Client: The target is a DUF7336 domain-containing protein from a viral metagenome: MAMVYLLVTGEYSDYSVKGVCSTKERAEALVKEYCELRVEEMELNGIPCPPKGYHCFCVGMRLSSGVVDYHERCDRGETPEFDVGPNRIVWTGFARDTRHAIKITNEKRIQELARRDLQGADKLEHF

The starting binder is a nanobody: QVQLVESGGGLVQPGRSLRLSCAASGYILSRYMNAWYRQAPGKQRELVASIDKLGLPDYADSVKGRFTISRDNGKNTVYLQMNSLKPEDTAVYYCNVGFRHYWGQGTQVTVSS

Predicted starting complex, target first:
């Protein structure tokens, strides 16, 4: 995938994007000229469009029981992802409605439980 | 660009407390699940605590009631308050941003008489 190089200043509430470069070399040259600039890499067109009739959802679910802690629409241009806590999972992705989003999340929950059984209790990522 | 800097580890006696910090730059922590892992010598790395995008914490059973994860969005920093420390909590503690699989360098926590 093509990458772009954001020129940014500030942090937290003062964070600001000042420009975009198509090459890393150009971005690095500008950082040398303007001491407050930093370079951040970003994938061009990295935020996918939902399929027709789909919306972005975020679902939190208890790993062992499948109890849904929350579900909501995602309004921030989030990419599909799946995160695992000690006793919870969080799925973000495209679904037709809440029921569909919960079903997908439960499928991911079942896959994670199976993965933990095959690896014993080892769910840590290795370097 | 992206940096995760862990601090707050040390040598303490059983029953004492430590507060670990993970300060991030180049990344907004509140947009992602943040986690603390630990690895004792000769053991696999284990997930200790996580805090999701909504600020909801989750804990491994071995630390529930003793450890508290929190996040200060204004400082872009995640914390692990560790109370009632036990020798079995001895490990290197790592902070993690799950979206990008970024890890800090680790901070040593040793609980010993």

Where do they meet?

Consultant: Mainly along target residues Asp83 to Thr92, with Tyr70 and Glu78 nearby. The nanobody's second binding loop, CDR2, supplies most contacts, and its framework also reaches target Tyr12. Numbering is sequential along each chain, not an antibody scheme. All structures and effects here come from comparing computed predictions, not from measurements.

Client: The first trial changes binder methionine 33 to histidine, aspartate 52 to phenylalanine and leucine 54 to aspartate. Met33 rests against target Asp83, Val84 and Val90, Asp52 bonds with target Tyr70 and Arg88, and Leu54 touches Tyr70. Is the target held more firmly?

Consultant: Yes, more firmly, by prediction, and this becomes the current lead. Phe52 lies across target Asp83 to Gly85 and Arg88 to Val90. Asp54 takes over the Arg88 salt bridge, and His33 hydrogen-bonds to Val84's backbone. Binder Leu56 loses Tyr70, and binder Asp58 loses a hydrogen bond to target Asn87. Together, the edits probably cover a partly nonpolar patch while keeping the arginine paired.

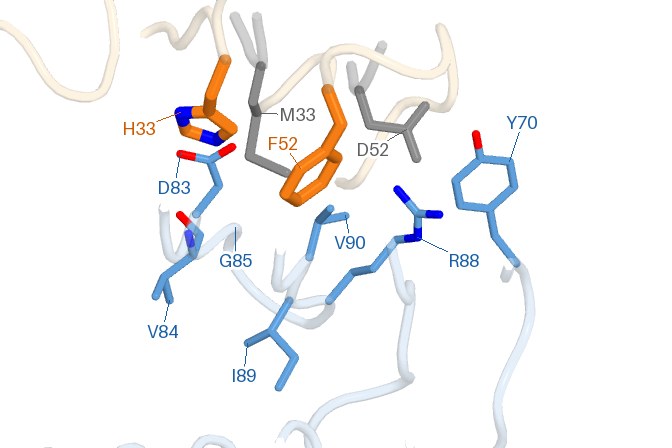
Binder Phe52 and His33 with target Val84, Arg88 and Val90; old side chains are gray, new ones orange and target residues blue. Each close-up shows one of several predicted models, with close polar atoms joined by dashes; the discussion ignores those that don't recur across predictions.

Client: Next come isoleucine 28 to threonine, histidine 33 to methionine, phenylalanine 52 to aspartate and proline 57 to threonine. Only His33 and Phe52 have steady contacts, those just described. Would this raise or lower binding?

Consultant: Lower it sharply, the prediction says, leaving no reliable pose. Restoring Asp52 removes the ring and puts another negative charge near binder Asp54, both plausible costs.

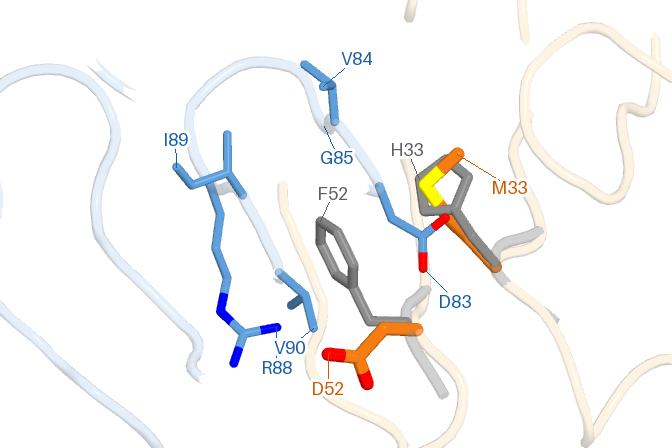
Binder Asp52 and Met33, overlaid on the lead's pose, with target Val84, Arg88 and Val90.

Client: How is recognition affected by aspartate 54 to histidine, leucine 56 to isoleucine, aspartate 58 to serine and phenylalanine 99 to arginine? Asp54 and Leu56 meet target Arg88, and Phe99 grazes target Glu81. Asp58 pairs with target Arg62 and hydrogen-bonds to the target backbone at Asn87 and Arg88.

Consultant: Predicted recognition suffers, and the new contacts are uncertain. Removing the acidic partners of both target arginines may be responsible.

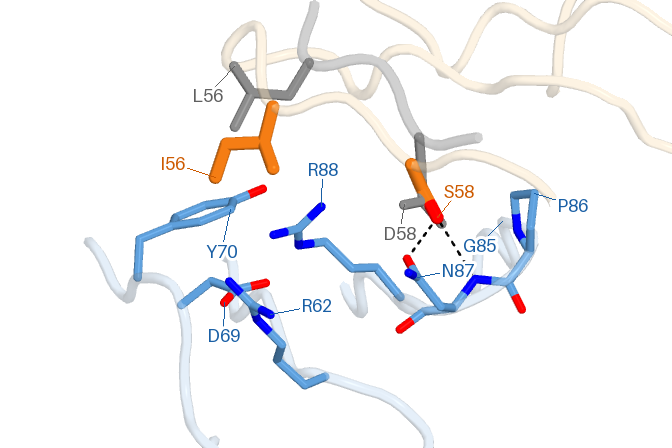
Binder Ser58 and Ile56 with target Arg62, Asn87 and Arg88.

Client: Take histidine 33 to asparagine, aspartate 54 to tyrosine and aspartate 58 to threonine, where the originals bond with target Val84, Arg88 and Arg62 respectively. Does that favour binding?

Consultant: It strongly disfavours predicted binding, with no dependable placement. These neutral side chains can form hydrogen bonds but probably cannot make up for the salt bridges.

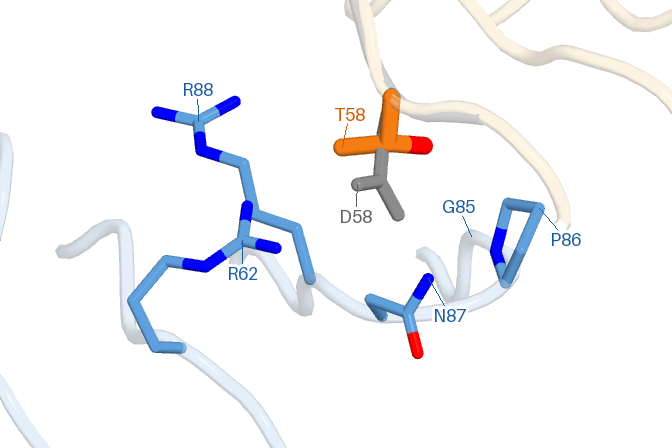
Binder Thr58, overlaid on the lead's pose, with target Arg62 and Asn87.

Client: Binder Ser50 brushes target Val84 to Pro86, and binder Tyr59 bonds through its backbone to target Asn87. Do serine 50 to glycine and tyrosine 59 to phenylalanine improve on the current lead?

Consultant: No, computed binding declines steeply. No clear pose emerges, and the earlier contacts hardly explain the loss. Glycine might loosen the strand supporting CDR2.

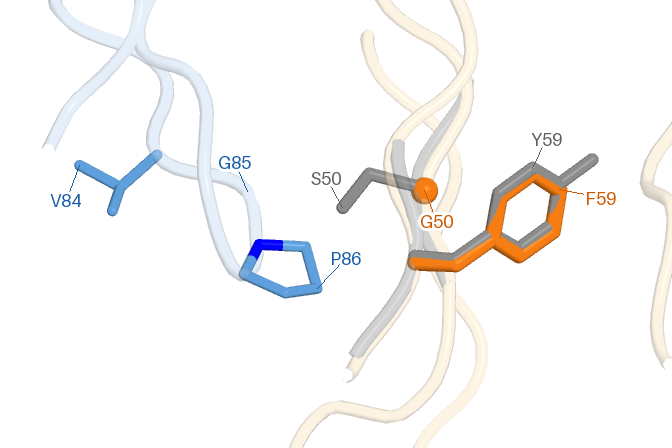
Binder Phe59 and Gly50, overlaid on the lead's pose, with target Val84 to Pro86.

Client: I'm curious about leucine 56 to tryptophan and aspartate 58 to leucine. Both originals lie against target Arg88. Is the grip firmer?

Consultant: No, it is predicted to be far weaker, with contacts unresolved. Leucine cannot reproduce aspartate's charge or hydrogen bonds, and tryptophan may crowd the site.

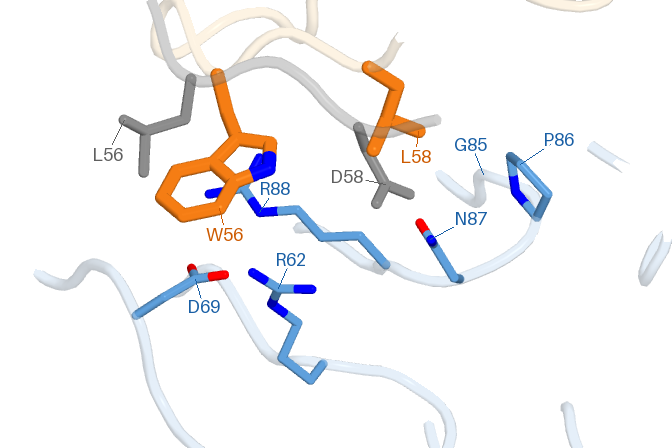
Binder Leu58 and Trp56 with target Arg62 and Arg88.

Client: Consider glycine 26 to serine, phenylalanine 52 to tyrosine, aspartate 54 to glutamate and leucine 56 to lysine. Gly26 skims target Glu40, while the others surround target Arg88. Would binding rise or fall?

Consultant: It is expected to fall a long way, and the pose is uncertain. Lysine could repel Arg88, while the added hydroxyl and longer acid may fit poorly.

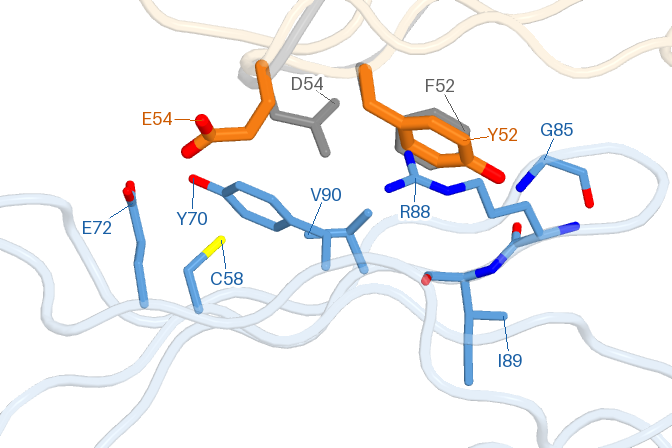
Binder Tyr52 and Glu54, overlaid on the lead's pose, with target Tyr70 and Arg88.

Client: What happens to recognition with glycine 26 to alanine, leucine 56 to arginine and aspartate 58 to glutamate? The originals sit by target Glu40, Arg88 and Arg62 respectively.

Consultant: Modelled recognition suffers badly, without a trustworthy pose. Glutamate keeps the charge, so reach may matter at binder position 58, though adding arginine beside target Arg88 could also explain it.

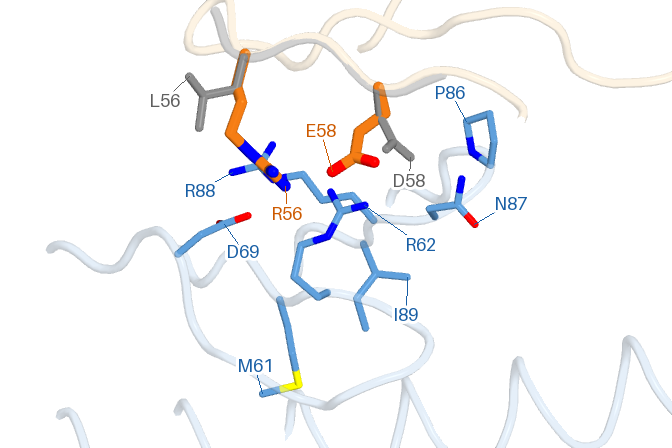
Binder Glu58 and Arg56, overlaid on the lead's pose, with target Arg62 and Arg88.

Client: Binder Lys53 pairs with target Glu81 and hydrogen-bonds to target Thr92, while binder Leu56 leans on Arg88. Do lysine 53 to leucine and leucine 56 to histidine favour binding?

Consultant: They heavily disfavour it in the prediction, and contacts cannot be assigned. Leucine presumably leaves an acidic patch without its positive partner.

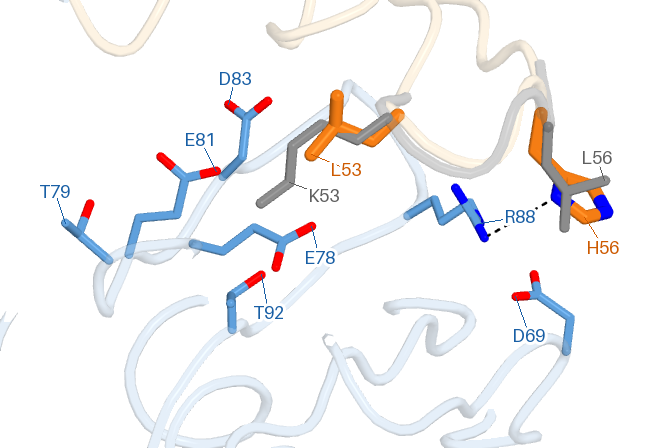
Binder Leu53 and His56 with target Glu81, Arg88 and Thr92.

Client: Is binding improved by histidine 33 to arginine, phenylalanine 52 to leucine and aspartate 58 to leucine? Between them, the originals cover target Asp83 to Val90.

Consultant: No, predicted binding declines greatly, with no settled arrangement. Ring packing and polar anchoring are probably disturbed together, so no single edit takes the blame.

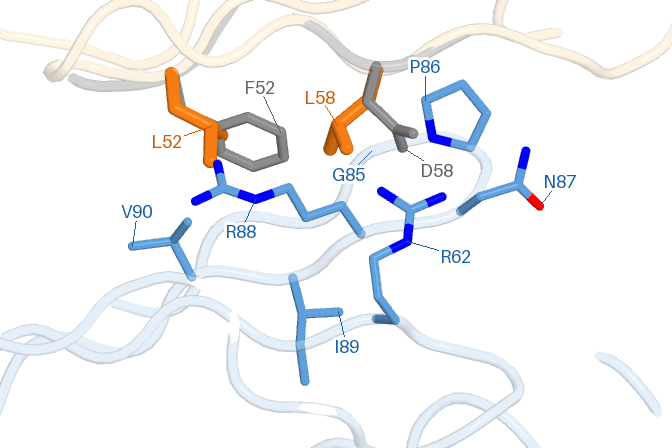
Binder Leu58 and Leu52, overlaid on the lead's pose, with target Arg62, Arg88 and Val90.

Client: Now aspartate 54 to leucine, aspartate 58 to tyrosine and tyrosine 59 to serine, replacing partners of target Arg88, Arg62 and Asn87. Is the target bound more firmly?

Consultant: No, much less firmly, as computed, and placement is unclear. Serine retains the backbone groups, so the missing acids are the likelier cause.

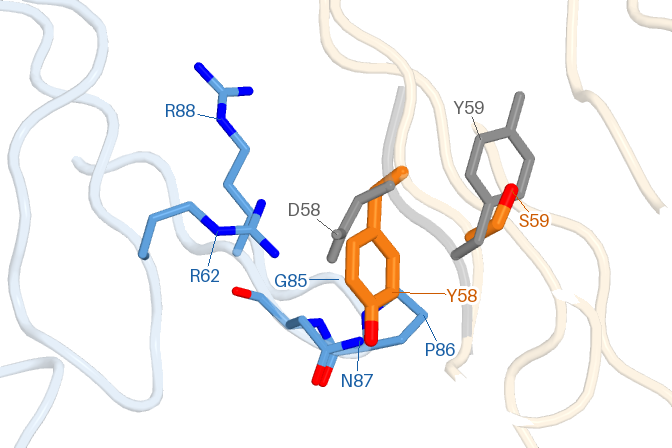
Binder Tyr58 and Ser59, overlaid on the lead's pose, with target Arg62 and Asn87.

Client: Would tyrosine 27 to histidine, phenylalanine 52 to tyrosine and leucine 56 to isoleucine raise or lower binding? Tyr27 has no lasting contact, and the others touch target Arg88.

Consultant: Lower it, by prediction, with the pose in doubt. The Phe52 site may not accommodate a hydroxyl, or isoleucine's branching may alter the loop.

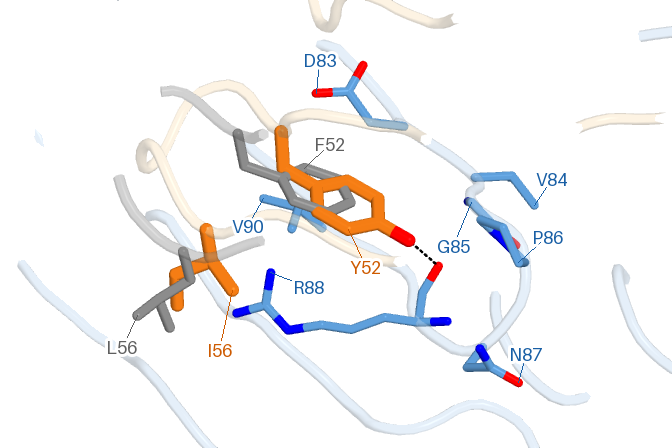
Binder Tyr52 and Ile56 with target Val84, Arg88 and Val90.

Client: How does recognition respond to isoleucine 28 to proline, leucine 29 to serine, serine 30 to arginine and phenylalanine 99 to valine? The first three, in CDR1, lack steady contacts, and Phe99, in CDR3, grazes target Glu81.

Consultant: Predicted recognition improves, making this the current lead. Pro28 rests on target Glu40, Arg30 brushes target Tyr15, Val99 skims target Glu81 to Asp83, and Ser29 stays free. At target Tyr12, binder Asn73 replaces binder Lys75 and Asn76. Proline may stiffen CDR1, and arginine may suit the acidic surroundings, but neither effect is isolated.

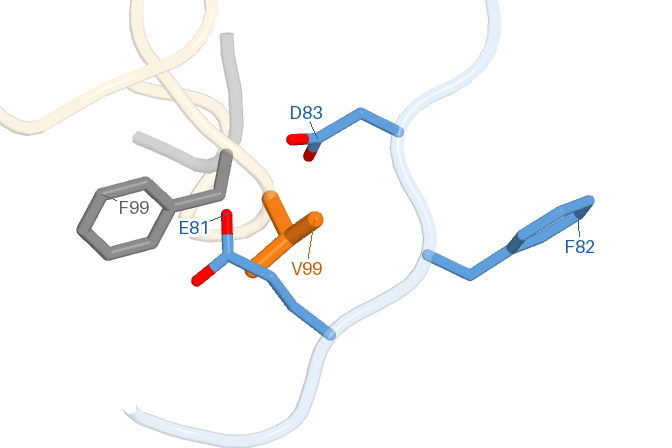
Binder Val99 with target Glu81, Phe82 and Asp83.

Client: Do arginine 31 to leucine, serine 50 to glycine and tyrosine 59 to proline favour binding? Arg31 lightly touches target Tyr15, Glu40 and Met42, Ser50 grazes target Val84 to Pro86, and Tyr59 bonds to target Asn87.

Consultant: They are predicted to disfavour it severely, leaving no credible pose. Proline lacks a backbone amide hydrogen and restricts the chain, which could disrupt the Asn87 bond.

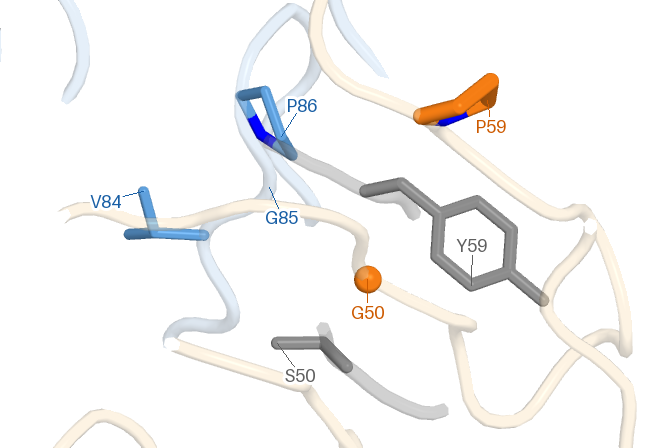
Binder Pro59 and Gly50 with target Val84 to Pro86.

Client: Do proline 28 to histidine and aspartate 58 to tryptophan improve on the current lead? Pro28 meets target Glu40, and Asp58 holds target Arg62 and the Pro86 to Arg88 turn.

Consultant: No, expected binding drops sharply, with contacts undetermined. A bulky, neutral ring seems ill suited to a turn that engages a small acid.

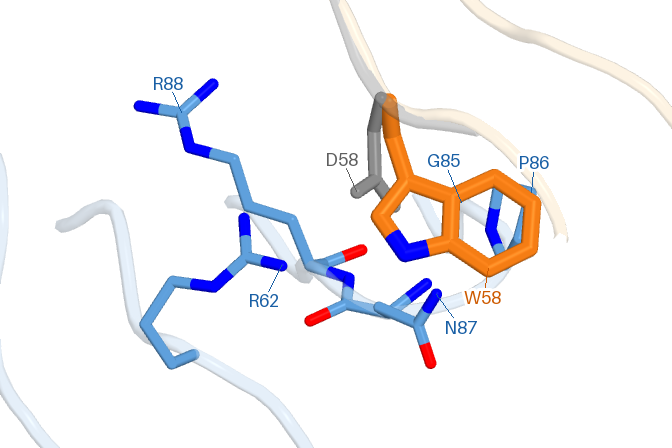
Binder Trp58, overlaid on the lead's pose, with target Arg62 and Pro86 to Arg88.

Client: Binder Ser50 sits lightly against target Gly85, and binder Lys53 now pairs with target Glu78 and Glu81. Do serine 50 to phenylalanine and lysine 53 to tyrosine give a firmer hold?

Consultant: No, the modelled hold is far weaker and the pose unreliable. Tyrosine cannot keep those salt bridges, and phenylalanine may lack room.

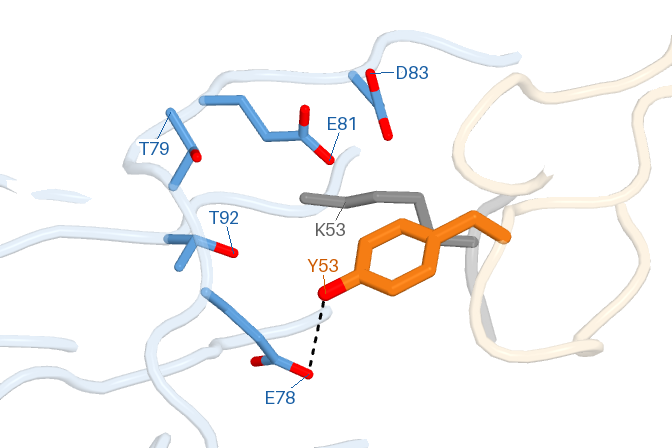
Binder Tyr53 with target Glu78 and Glu81.

Client: Would phenylalanine 52 to tryptophan, aspartate 54 to proline and aspartate 58 to serine raise or lower binding? All three originals contact target Arg88.

Consultant: Lower it greatly, according to the prediction, with no convincing placement. Losing both acids while enlarging the ring and constraining the backbone probably undoes CDR2's fit.

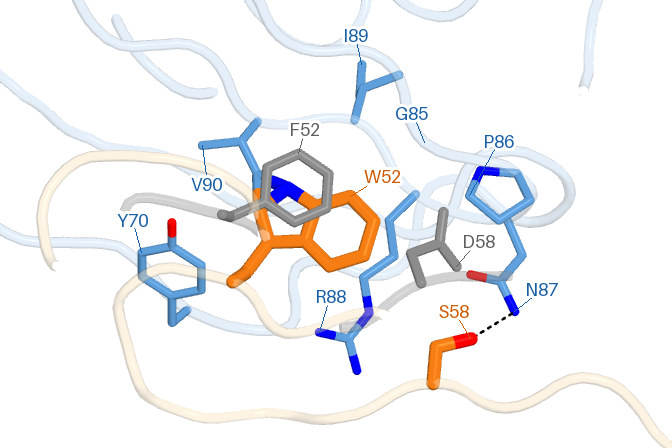
Binder Trp52 and Ser58 with target Asn87, Arg88 and Val90.

Client: What do serine 50 to aspartate, aspartate 58 to alanine and tyrosine 59 to lysine do to recognition? The originals line the target's Gly85 to Asn87 loop.

Consultant: Computed recognition suffers greatly, and the new contacts are unknown. An acid at binder position 50 apparently cannot stand in for Asp58 in this combination.

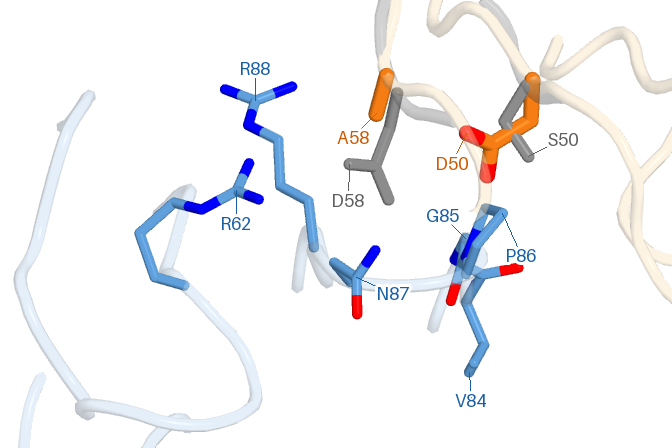
Binder Ala58 and Asp50, overlaid on the lead's pose, with target Arg62 and Gly85 to Asn87.

Client: Do tyrosine 27 to isoleucine and arginine 100 to proline favour binding? Neither original touches the target consistently.

Consultant: They favour predicted binding, and both join the current lead. Neither new residue gains a steady contact, and binder Asn73 leaves target Tyr12, so contacts do not explain the gain. Altered loop shape is one possibility.

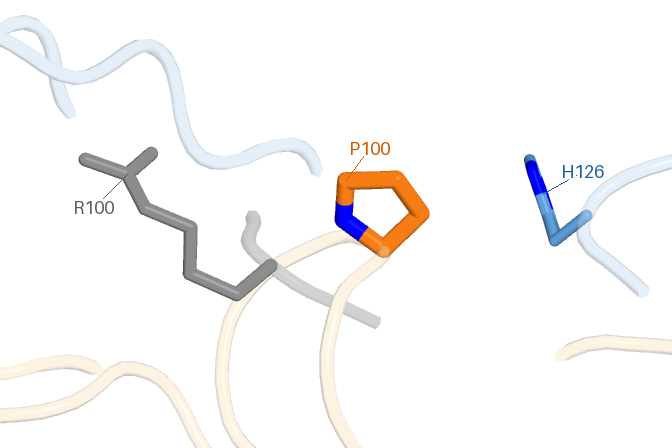
Binder Pro100 with target His126, the old binder overlaid on the new pose.

Client: Which design is best overall?

Consultant: That one, carrying Ile27, Pro28, Ser29, Arg30, His33, Phe52, Asp54, Val99 and Pro100: QVQLVESGGGLVQPGRSLRLSCAASGIPSRRYHNAWYRQAPGKQRELVASIFKDGLPDYADSVKGRFTISRDNGKNTVYLQMNSLKPEDTAVYYCNVGVPHYWGQGTQVTVSS

Its predicted binding is far better than the starting design's, with moderate confidence in the interface.

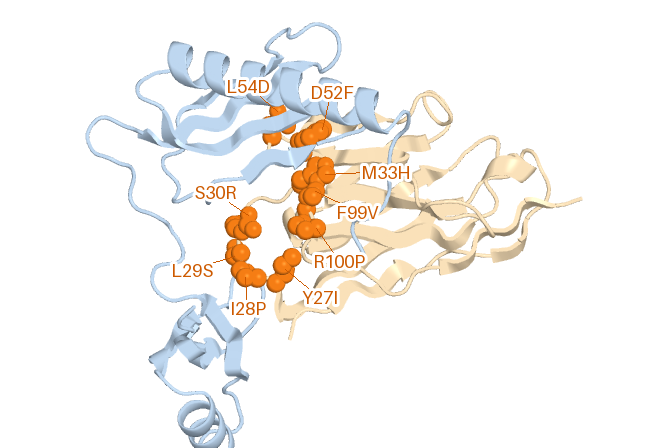
The final complex, with the target pale blue, the binder pale orange and side chains that differ from the start as orange spheres.

Client: What does this target want from a binder?

Consultant: The predictions favour a CDR2 that combines a nonpolar ring with matched charges. Binder Phe52 covers the target's Val84 and Val90 patch, and binder Lys53 meets target Glu78, Glu81 and Thr92. Short acids at binder positions 54 and 58 pair with target Arg88 and Arg62, with Asp58 also holding the target backbone. Binder Leu56 rests on Arg88, and binder Tyr59's backbone bonds to target Asn87.

Around that core, binder His33 touches target Asp83, and binder Arg31 pairs with target Glu72 and Glu78. Framework Leu47 and Ala60 meet target Pro86, while framework Arg45 reaches target Phe127.

The predictions argue against removing CDR2's charges, replacing Phe52 even with another aromatic, putting positive charge at 56, or disturbing Ser50 and Tyr59. Because the edits come in groups, these preferences are inferences. With that core in place, the predictions favour leaving it alone and varying CDR1 and CDR3.